Mutating an antibody Fv against an OsmC family protein

The surface this antibody covers is mostly beta strand, with an adjoining loop and one helix at its edge. It mixes small hydrophobic side chains with acidic and basic ones, and it belongs to an OsmC family protein from a Candidatus Bathyarchaeota archaeon. All structures and binding outcomes here are computed predictions, and none comes from an experiment.

Target sequence: MSVVVTRLEGMKFKAEADGLEVVSGRVREDAPLEGMTPGRLLTASLGLCTAMTIAGYCEKRGVRADGLKVVVAAKTDKAVGRAVAFDVEINMGRPLTEEERKVVLEAAQSCYVGKTLLGSPSITHRLVENS

Starting Fv: VH: DVQLQESGPSLVKPSQTLSLTCSVTGDSISSGLWSWIRKFPGNRLEYMGYVLGTGLTSYNPSLKSRISITRDTSKNQYYLDLNSVTTEDTATYYCANDQTGYWGQGTLVTVSA VL: DIVLTQSPATLSVTPGNSVSLSCRASQSVDIALHWYQQKSHESPRLLIKFADLLRSGIPSRFSGSGSGTDFTLSINSVETEDFGMYFCQQDYSQISTFGGGTKLEIK

Here is the predicted structure of the unmutated complex.
């Protein structure tokens, strides 16, 4: 899966894939944000992946998930310049049985984005110059 | 169930190093955020710092270079060392995981000659 | 440092009545504000996380609200077991801070 990112204006960018798009940033430092920043989008990606995985597991196991809400916070360390921990809070909107709790937690731990962040994937940069 | 338990001396002399151990059961400390928090007489809480499961640390600037937090994942324990203590360091010391909201029972450490 | 100011310092209430406790931050902490209860000789107990998310096992008479700088913990129909100290905590900054506490006591 791939995404193309292009600059719109200032620090406002667009990411596109399969006819869908996300706007990120702002035109100037003192202007209001017109889309979530890259760090906020990373946090949102984890939350969405967690919520969607829970909904899918719950449907297959017959667990009601109507009240599903996921809150994700990133703990940032200024010295290393990155998020160093994510805090994921899952609320089902009702009391759960022990069996239901196990289904929800299993699902949360299985999400693609969470596993990707924990898996330490490699990142390679290549500069391509037109000629 | 995750449980945290502090252990160490209850009395430390001024200028010495206060050393405490937090033993964790029911979860691995190889991931997550593991903290030390103290409560002074008069109910004031102070966040002292944390160590991540990876070993990365962050400390309250008010403690400057007096504090060190370390961990041993093979023993599932993490530690507090506070150097050059004074009577102002008398407090109840807690280990805690902020992400889960679980705290140890707390241990009172008195700094007295 | 982000300073959390809790008010009132002491709140006397007759069981059955409802109360609200205030926590105000010196700068925005977004929703990264949590509420703890501490009874005598006990460890702090997390009641509410992220301003309004009630923890499992906490009675529904507890609720939280707010974002940014102004936060409220509400207890509907206080029970005798609710008396004790209440602290707010922010973890928006790299090093967390706590409020000075509100003592909830019997009138």
């Amino acid at each position: 899966m791939s995404v193309v990112v292009t600059r719109l204006e200032g620090m406002k960018f667009k990411a596109e894939a399969d006819g869908l798009e996300v706007v990120s940033g702002r035109v100037r430092e003192d202007a209001p944000l017109e889309g979530m920043t890259p760090g906020r989008l990373l946090t949102a990606s984890l939350g969405l992946c967690t919520a969607m995985t829970i909904a899918g597991y719950c449907e297959k196991r017959g667990v009601r998930a109507d009240g599903l809400k996921v809150v994700v916070a990133a703990k940032t360390d200024k010295a290393v310049g990155r998020a160093v921990a994510f805090d994921v809070e899952i609320n089902m909107g009702r009391p759960l049985t022990e069996e239901e709790r196990k289904v929800v937690l299993e699902a949360a731990q299985s999400c693609y984005v969470g596993k990707t962040l924990l898996g330490s994937p490699s990142i390679t940069h290549r500069l391509v110059e037109n000629s | 169930d995750v449980q945290l338990q502090e252990s160490g001396p209850s009395l430390v002399k001024p200028s010495q190093t206060l050393s405490l151990t937090c033993s964790v059961t029911g979860d691995s400390i190889s991931s997550g955020l593991w903290s030390w928090i103290r409560k002074f007489p008069g109910n004031r809480l102070e966040y002292m710092g944390y160590v991540l499961g990876t070993g990365l640390t962050s400390y309250n600037p008010s403690l400057k270079s007096r504090i060190s937090i370390t961990r041993d994942t093979s023993k599932n324990q993490y530690y507090l060392d506070l150097n050059s203590v004074t009577t102002e360091d008398t407090a109840t010391y807690y280990c805690a995981n902020d992400q889960t909201g679980y705290w140890g029972q707390g241990t009172l450490v008195t700094v007295s000659a | 440092d982000i300073v959390l100011t809790q008010s009132p310092a002491t709140l006397s209430v007759t069981p059955g009545n409802s109360v609200s406790l205030s926590c105000r931050a010196s700068q925005s902490v977004d929703i990264a504000l949590h509420w703890y209860q501490q009874k005598s000789h006990e460890s702090p107990r997390l009641l509410i996380k992220f301003a309004d998310l009630l923890r499992s096992g906490i009675p529904s008479r507890f609720s939280g609200s707010g974002s940014g700088t102004d936060f409220t913990l509400s207890i509907n129909s206080v029970e005798t077991e609710d008396f004790g100290m209440y602290f707010c905590q922010q973890d928006y900054s790299q090093i967390s801070t706590f409020g000075g506490g509100t003592k909830l006591e019997i009138k």

Residues are numbered sequentially along each chain, without an antibody numbering scheme. Antibody residues are marked heavy or light.

In the starting model, light Phe50 and Leu53 lie across the strands near target Val71, while light Lys49 and Arg55 pair with target Asp87 and Glu89. CDR-L3 hydrogen bonds to the stretch from target Lys75 to Lys78, and heavy Leu52 and Leu56 cover target Val84. Each round mutates the best design so far, called the reference, and is compared with it.

Round 1 makes light Asp30Glu, in CDR-L1, and predicted affinity rises. The aspartate only grazes Arg40 on the target helix, whereas the glutamate forms a salt bridge with it. The extra methylene probably brings the same charge within easier reach. Heavy Gln99 loses its hydrogen bond to the backbone of target Phe86, but the balance is favorable and this variant becomes the reference.

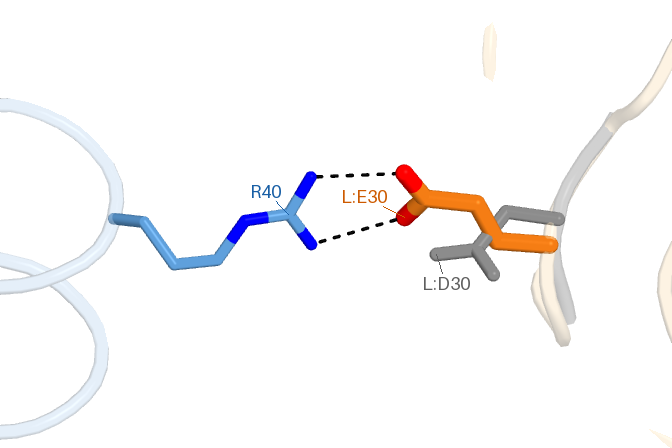
Light Asp30Glu beside target Arg40, with the old side chain gray, the new one orange and target residues blue, as in all close-ups. These views use one predicted model apiece and draw its polar contacts as dashes; the text goes by what most predictions agree on, which may be fewer bonds.

Round 2 tries heavy Ser31Arg, in CDR-H1, which leaves predicted binding about the same. The serine has no lasting contact with the target, and the much longer arginine merely brushes target Leu118, which offers its charge no partner. The reference stays.

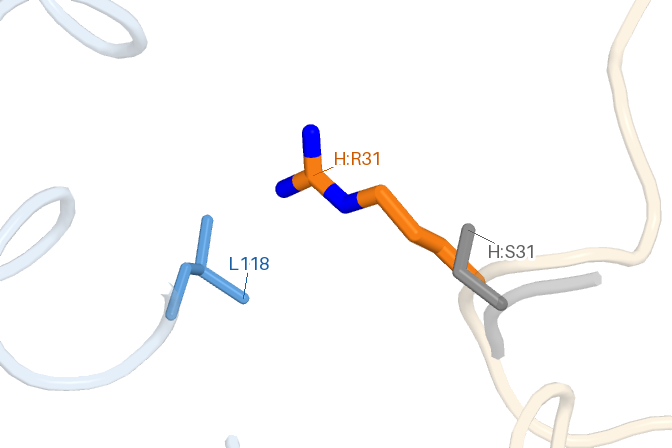
Heavy Ser31Arg with target Leu118.

In round 3, light Leu53Met is predicted to be tolerated, without a gain. This CDR-L2 leucine rests against target Lys69, Val71, Glu89 and Asn91. Methionine keeps all but Lys69, so a flexible hydrophobic chain seems able to do much the same job. The reference keeps leucine.

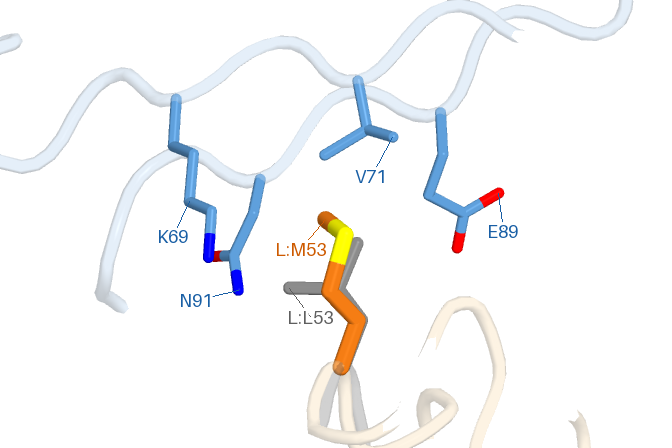
Light Leu53Met with target Lys69, Val71, Glu89 and Asn91.

Round 4, heavy Tyr50Gln in CDR-H2, is predicted to diminish binding. The tyrosine lies against target Lys75, which the glutamine hardly reaches. Light Ser93 also loses its backbone hydrogen bond to that lysine, although heavy Gln99 regains its bond to target Phe86. A broad ring probably supports the lysine's long aliphatic stem better than a slim amide does. The mutation is dropped.

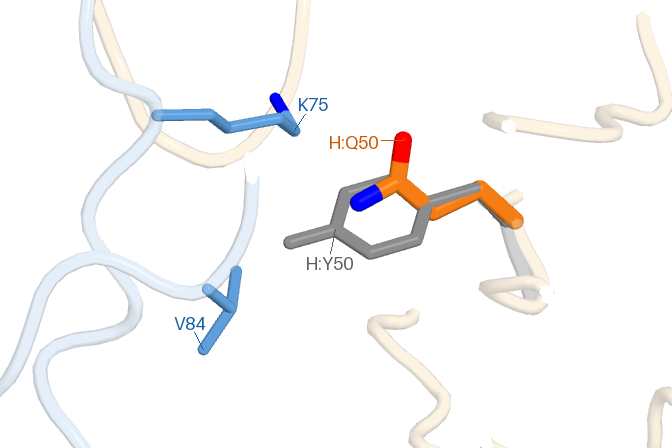
Heavy Tyr50Gln with target Lys75 and Val84.

With light Phe50Gln in round 5, predicted affinity falls sharply. The CDR-L2 phenylalanine spans target Val71, Ala73, Asp87 and Glu89, and without it the model cannot place the antibody reliably, so there are no new contacts to read. The ring likely fills a shallow patch formed by the small hydrophobic residues and the stems of the acidic ones, a poor setting for a polar amide. Phenylalanine stays.

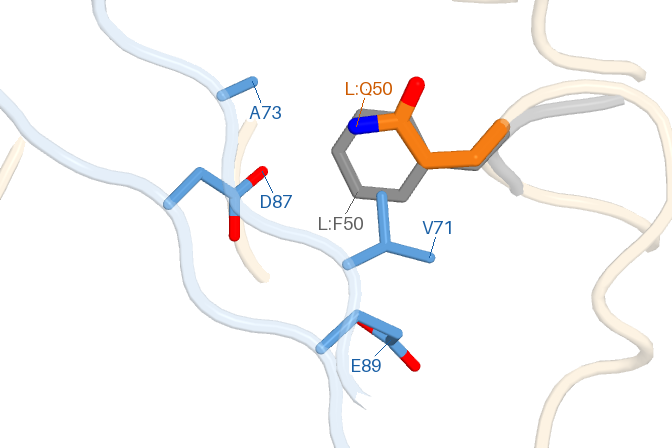
Light Phe50Gln, laid onto the reference pose, with target Val71, Ala73, Asp87 and Glu89.

Round 6 combines heavy Leu56Ile + heavy Gln99Ser + light Leu53Ile and is predicted to bind worse. Heavy position 56 goes from packing against target Val84 to skimming it, along with Asp77 and Arg82. In CDR-H3, the short serine retains only a trace of the glutamine's contact with target Asp87. Light Ile53 holds target Val71 and Glu89 but gives up Lys69 and Asn91. A like-charge approach between light Asp91 and target Asp87 disappears, yet packing thins at every mutated site. The cost cannot be assigned to one mutation, and none is kept.

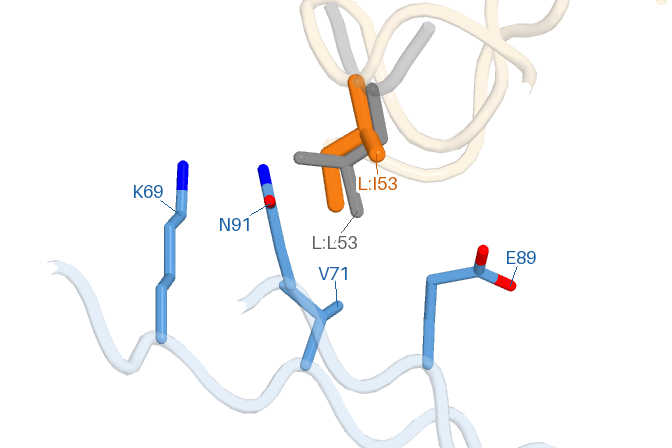
Light Leu53Ile with target Lys69, Val71, Glu89 and Asn91.

Round 7 introduces light Glu30Asp + light Asp91Ser + light Gln94Gly, and the variant is predicted to bind far worse. Asp30 manages the salt bridge to target Arg40 in this model, so the clearer losses are in CDR-L3. Ser91 cannot replace the aspartate's salt bridge to target Lys75. Gly94 keeps the backbone hydrogen bond to Lys75 but loses the glutamine's packing against target Asp77 and its bond to the Lys78 backbone. Light Ser93 lets go of Lys75 too. Glycine may loosen the loop, though its share of the loss is not isolated. The reference is unchanged.

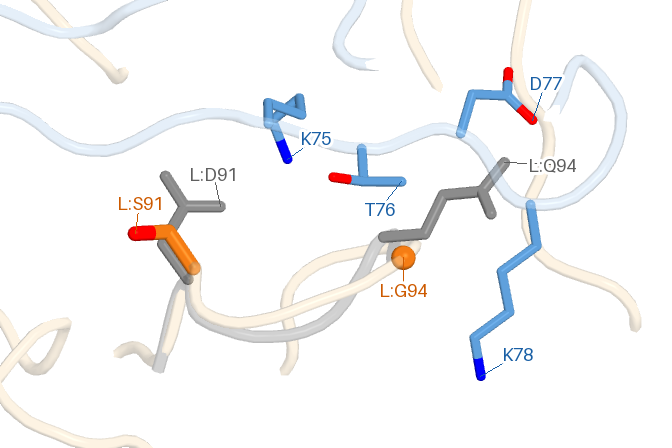
Light Gln94Gly and Asp91Ser with target Lys75, Thr76, Asp77 and Lys78.

Round 8 brings heavy Leu52Ile + heavy Thr57Ser + light Ile31Val, a set predicted to boost binding. The mutated residues behave much as before: heavy Ile52 sits against target Val84, heavy Ser57 grazes target Asp77, and light Val31 grazes target Val71. The gains appear elsewhere. Heavy Leu56 now meets Asp77, heavy Gln99 bonds to the backbone of target Phe86, and light Asp91 makes a backbone hydrogen bond to target Lys75. Small changes of shape may let the loops settle better, but no single mutation can take the credit. All three enter the reference.

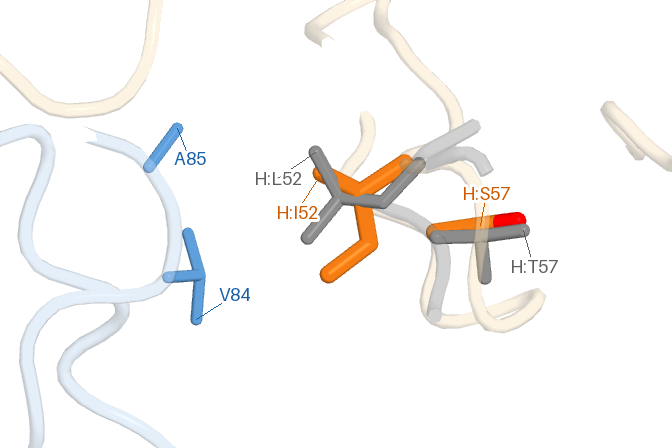
Heavy Leu52Ile and Thr57Ser with target Val84 and Ala85.

In round 9, light Gln94Tyr is predicted to be damaging. The glutamine hydrogen bonds to target Lys75, Asp77 and the backbone of Lys78. Tyrosine trades these for packing against Lys75 and Asp77 and a main-chain bond with target Thr76. The neighbors rearrange: heavy Tyr50 and Ser58 gain hydrogen bonds to Asp77, and Tyr50 takes up target Val84 as heavy Ile52 leaves it. Heavy Leu56 loses Asp77, and light Asp52 loses a salt bridge to target Lys69. The new contacts apparently do not repay the disturbed polar network, so glutamine stays.

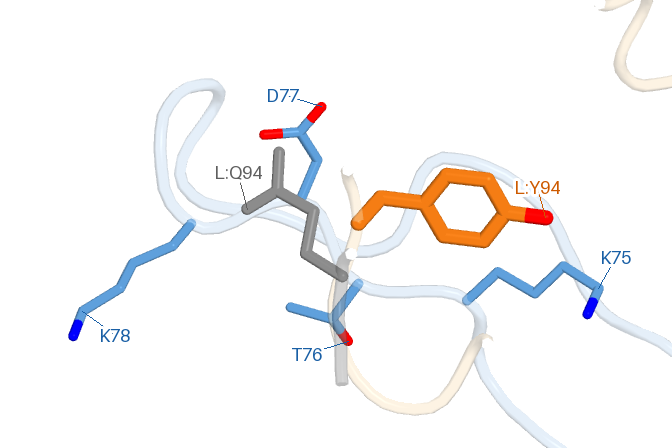
Light Gln94Tyr with target Lys75, Thr76, Asp77 and Lys78.

Round 10 tests heavy Leu33Glu + heavy Tyr50Asp + heavy Ser58Lys, and predicted affinity falls steeply. In the reference, Leu33 of CDR-H1 leans on target Lys75, Tyr50 lightly meets Lys75, Asp77 and Val84, and Ser58 is at the fringe of Asp77. The variant has no dependable docked structure. Its charges look complementary to Lys75 and Asp77, but removing nonpolar cover and burying charged groups may cost more than pairing returns. The set is discarded.

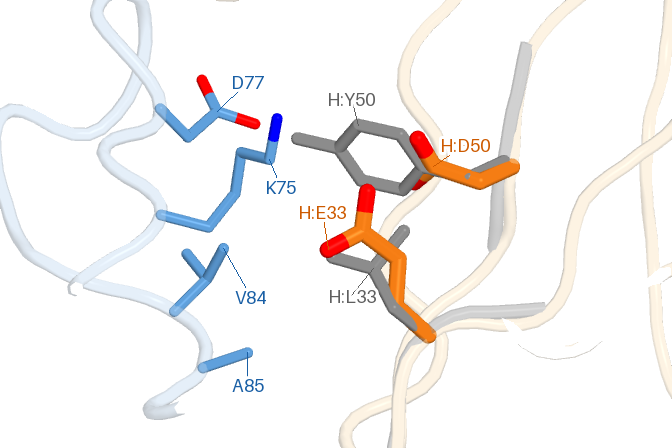
Heavy Leu33Glu and Tyr50Asp, laid onto the reference pose, with target Lys75, Asp77, Val84 and Ala85.

Round 11 makes light Ala32Val, in CDR-L1, which is predicted to be advantageous. Alanine makes no persistent contact, while valine reaches target Ala73, part of the patch under light Phe50. Its added methyl groups plausibly fill a gap above that small residue. Light Asp91 also recovers its salt bridge to target Lys75. This variant becomes the reference.

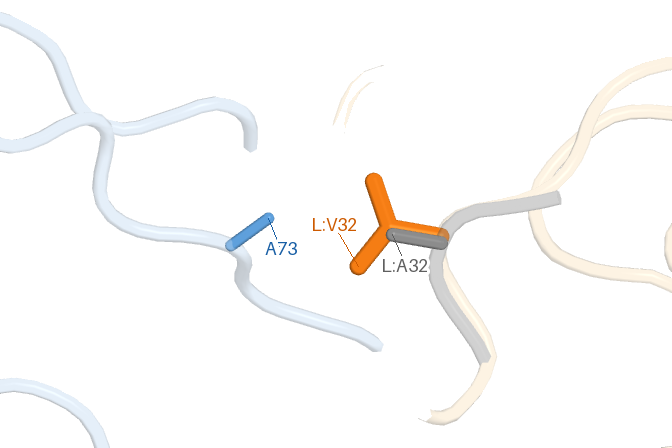
Light Ala32Val with target Ala73.

Heavy Asp98Ser, in round 12, has no clear effect on predicted binding. Neither side chain at this CDR-H3 position keeps contact with the target, which fits the indifference to losing the charge. Aspartate is retained.

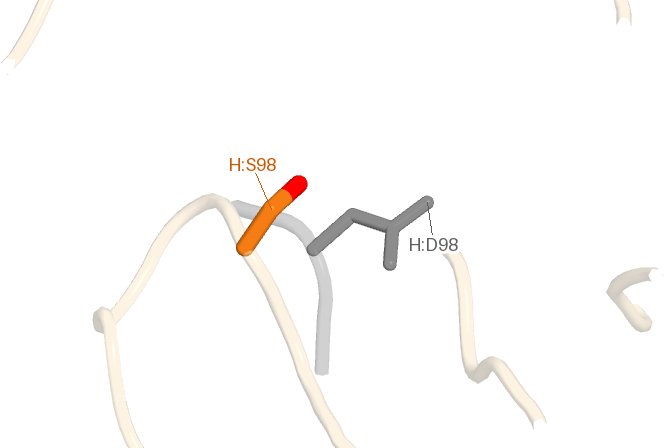
Heavy Asp98Ser, with no target residue near enough to draw.

Round 13 tries light Asp91Met, and predicted affinity holds about level. The salt bridge to target Lys75 gives way to a backbone hydrogen bond with the same residue, and heavy Tyr50 gains a hydrogen bond to target Asp77. The salt bridge thus seems replaceable, which cautions against blaming its loss alone for round 7. The reference stays.

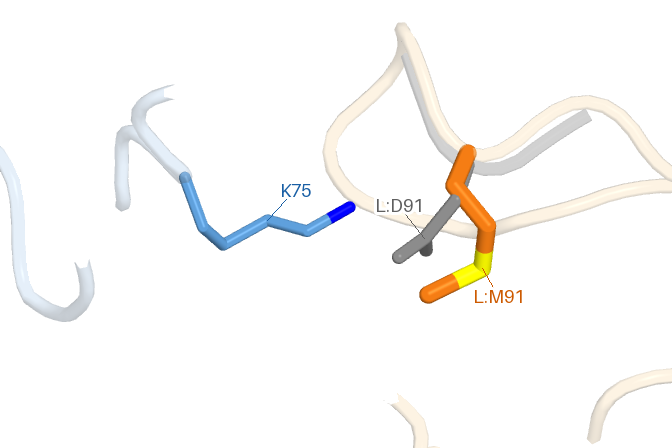
Light Asp91Met with target Lys75.

Round 14 joins heavy Leu56Thr + heavy Asp98Pro + light Phe50Trp and is predicted to diminish binding greatly. Leu56 covers target Val80 and Val84 in the reference, Asp98 stands clear of the target, and Phe50 occupies the patch around target Val71 and Ala73. No trustworthy pose emerges for the variant. Threonine offers less hydrophobic surface, proline could bend CDR-H3, and tryptophan may be too large, but these causes cannot be separated. None of the mutations is kept.

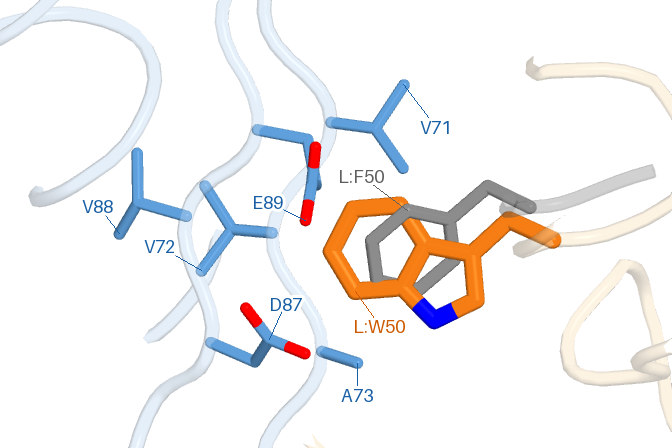
Light Phe50Trp, laid onto the reference pose, with target Val71, Val72, Ala73, Asp87, Val88 and Glu89.

For round 15, heavy Gln99Gly + light Glu30Asp + light Gln94Gly, predicted binding is much worse. Gly99 loses the bond to the target Phe86 backbone and most of the contact with Asp87. Asp30 still pairs with target Arg40. Gly94 keeps only its backbone bond to target Lys75, abandoning Asp77 and Lys78, and light Ser93 again loses its bond. A new hydrogen bond from heavy Tyr50 to target Asp77 does not compensate. The echo of round 7 casts suspicion on Gln94Gly, although both rounds also share Glu30Asp. The reference stands.

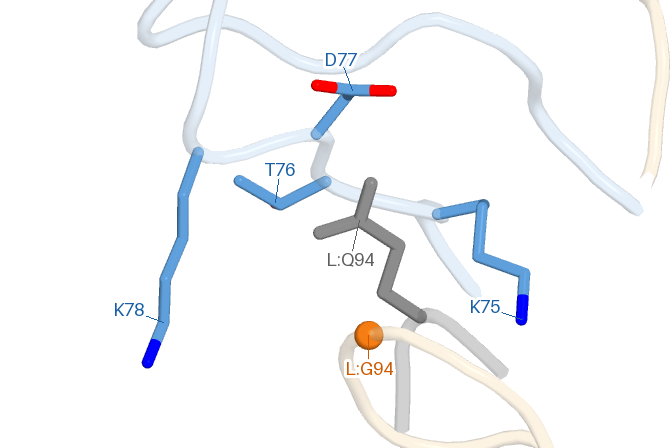
Light Gln94Gly with target Lys75, Thr76, Asp77 and Lys78.

In round 16, heavy Gln99Arg is predicted to bind about as well as the reference. Arginine gives up the bond to the target Phe86 backbone, stays against Asp87 and adds packing with Lys75. It also brings its positive charge near that lysine, while light Asp91 comes close to the like-charged target Asp87. Gains and penalties may cancel, and glutamine is retained.

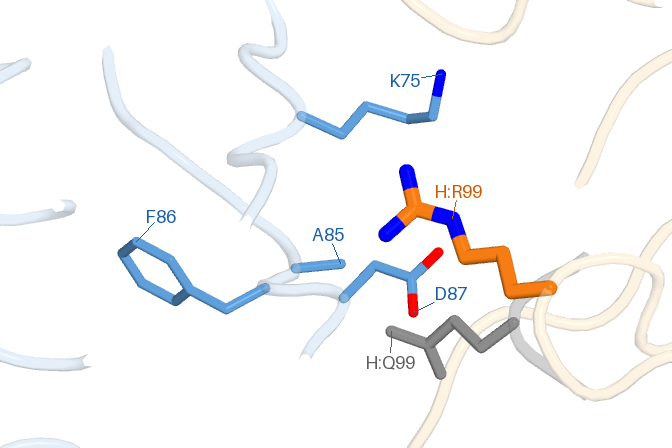
Heavy Gln99Arg with target Lys75, Ala85, Phe86 and Asp87.

The best design overall is the reference from round 11, carrying heavy Leu52Ile + heavy Thr57Ser + light Asp30Glu + light Ile31Val + light Ala32Val. It is predicted to bind far better than the start, and its interface is modelled with confidence.

Final Fv: VH: DVQLQESGPSLVKPSQTLSLTCSVTGDSISSGLWSWIRKFPGNRLEYMGYVIGTGLSSYNPSLKSRISITRDTSKNQYYLDLNSVTTEDTATYYCANDQTGYWGQGTLVTVSA VL: DIVLTQSPATLSVTPGNSVSLSCRASQSVEVVLHWYQQKSHESPRLLIKFADLLRSGIPSRFSGSGSGTDFTLSINSVETEDFGMYFCQQDYSQISTFGGGTKLEIK

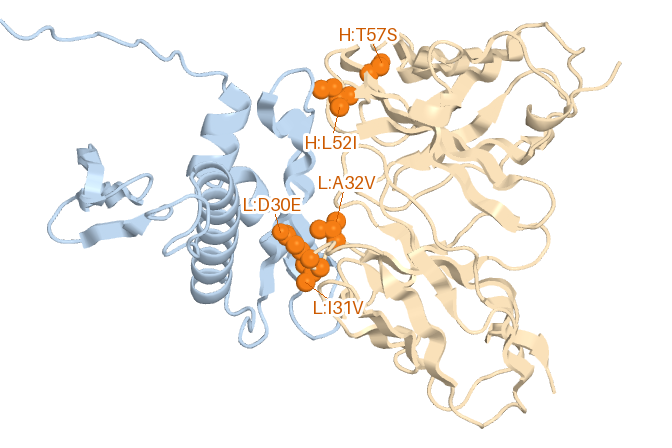
The whole final complex, with the target pale blue, the antibody pale orange and side chains that differ from the start as orange spheres.

Against this target, the predictions favor close hydrophobic cover of the strands, bordered by polar contacts. The patch around target Val71 and Ala73 suits phenylalanine at light 50, valine at light 32, and leucine or methionine at light 53. Target Lys75 is best flanked by heavy Leu33 and Tyr50, and target Val80 and Val84 by aliphatic residues such as heavy Ile52 and Leu56. Glutamine at light 94 serves the stretch from target Lys75 to Lys78, and a long side chain at heavy 99, glutamine or arginine, reaches target Asp87.

At the border, the predictions favor glutamate at light 30 for target Arg40. The final model also pairs light Asp52 with target Lys69, and light Lys49 and Arg55 with the acidic residues Asp87 and Glu89 of the target, though no round mutates those antibody positions. The changes tried singly at heavy 31, heavy 98 and light 91 offer no predicted gain. The predictions argue against glutamine in place of either position 50 ring, tyrosine at light 94, and combinations that strip contacting residues down to glycine or crowd new charges around target Lys75 and Asp77.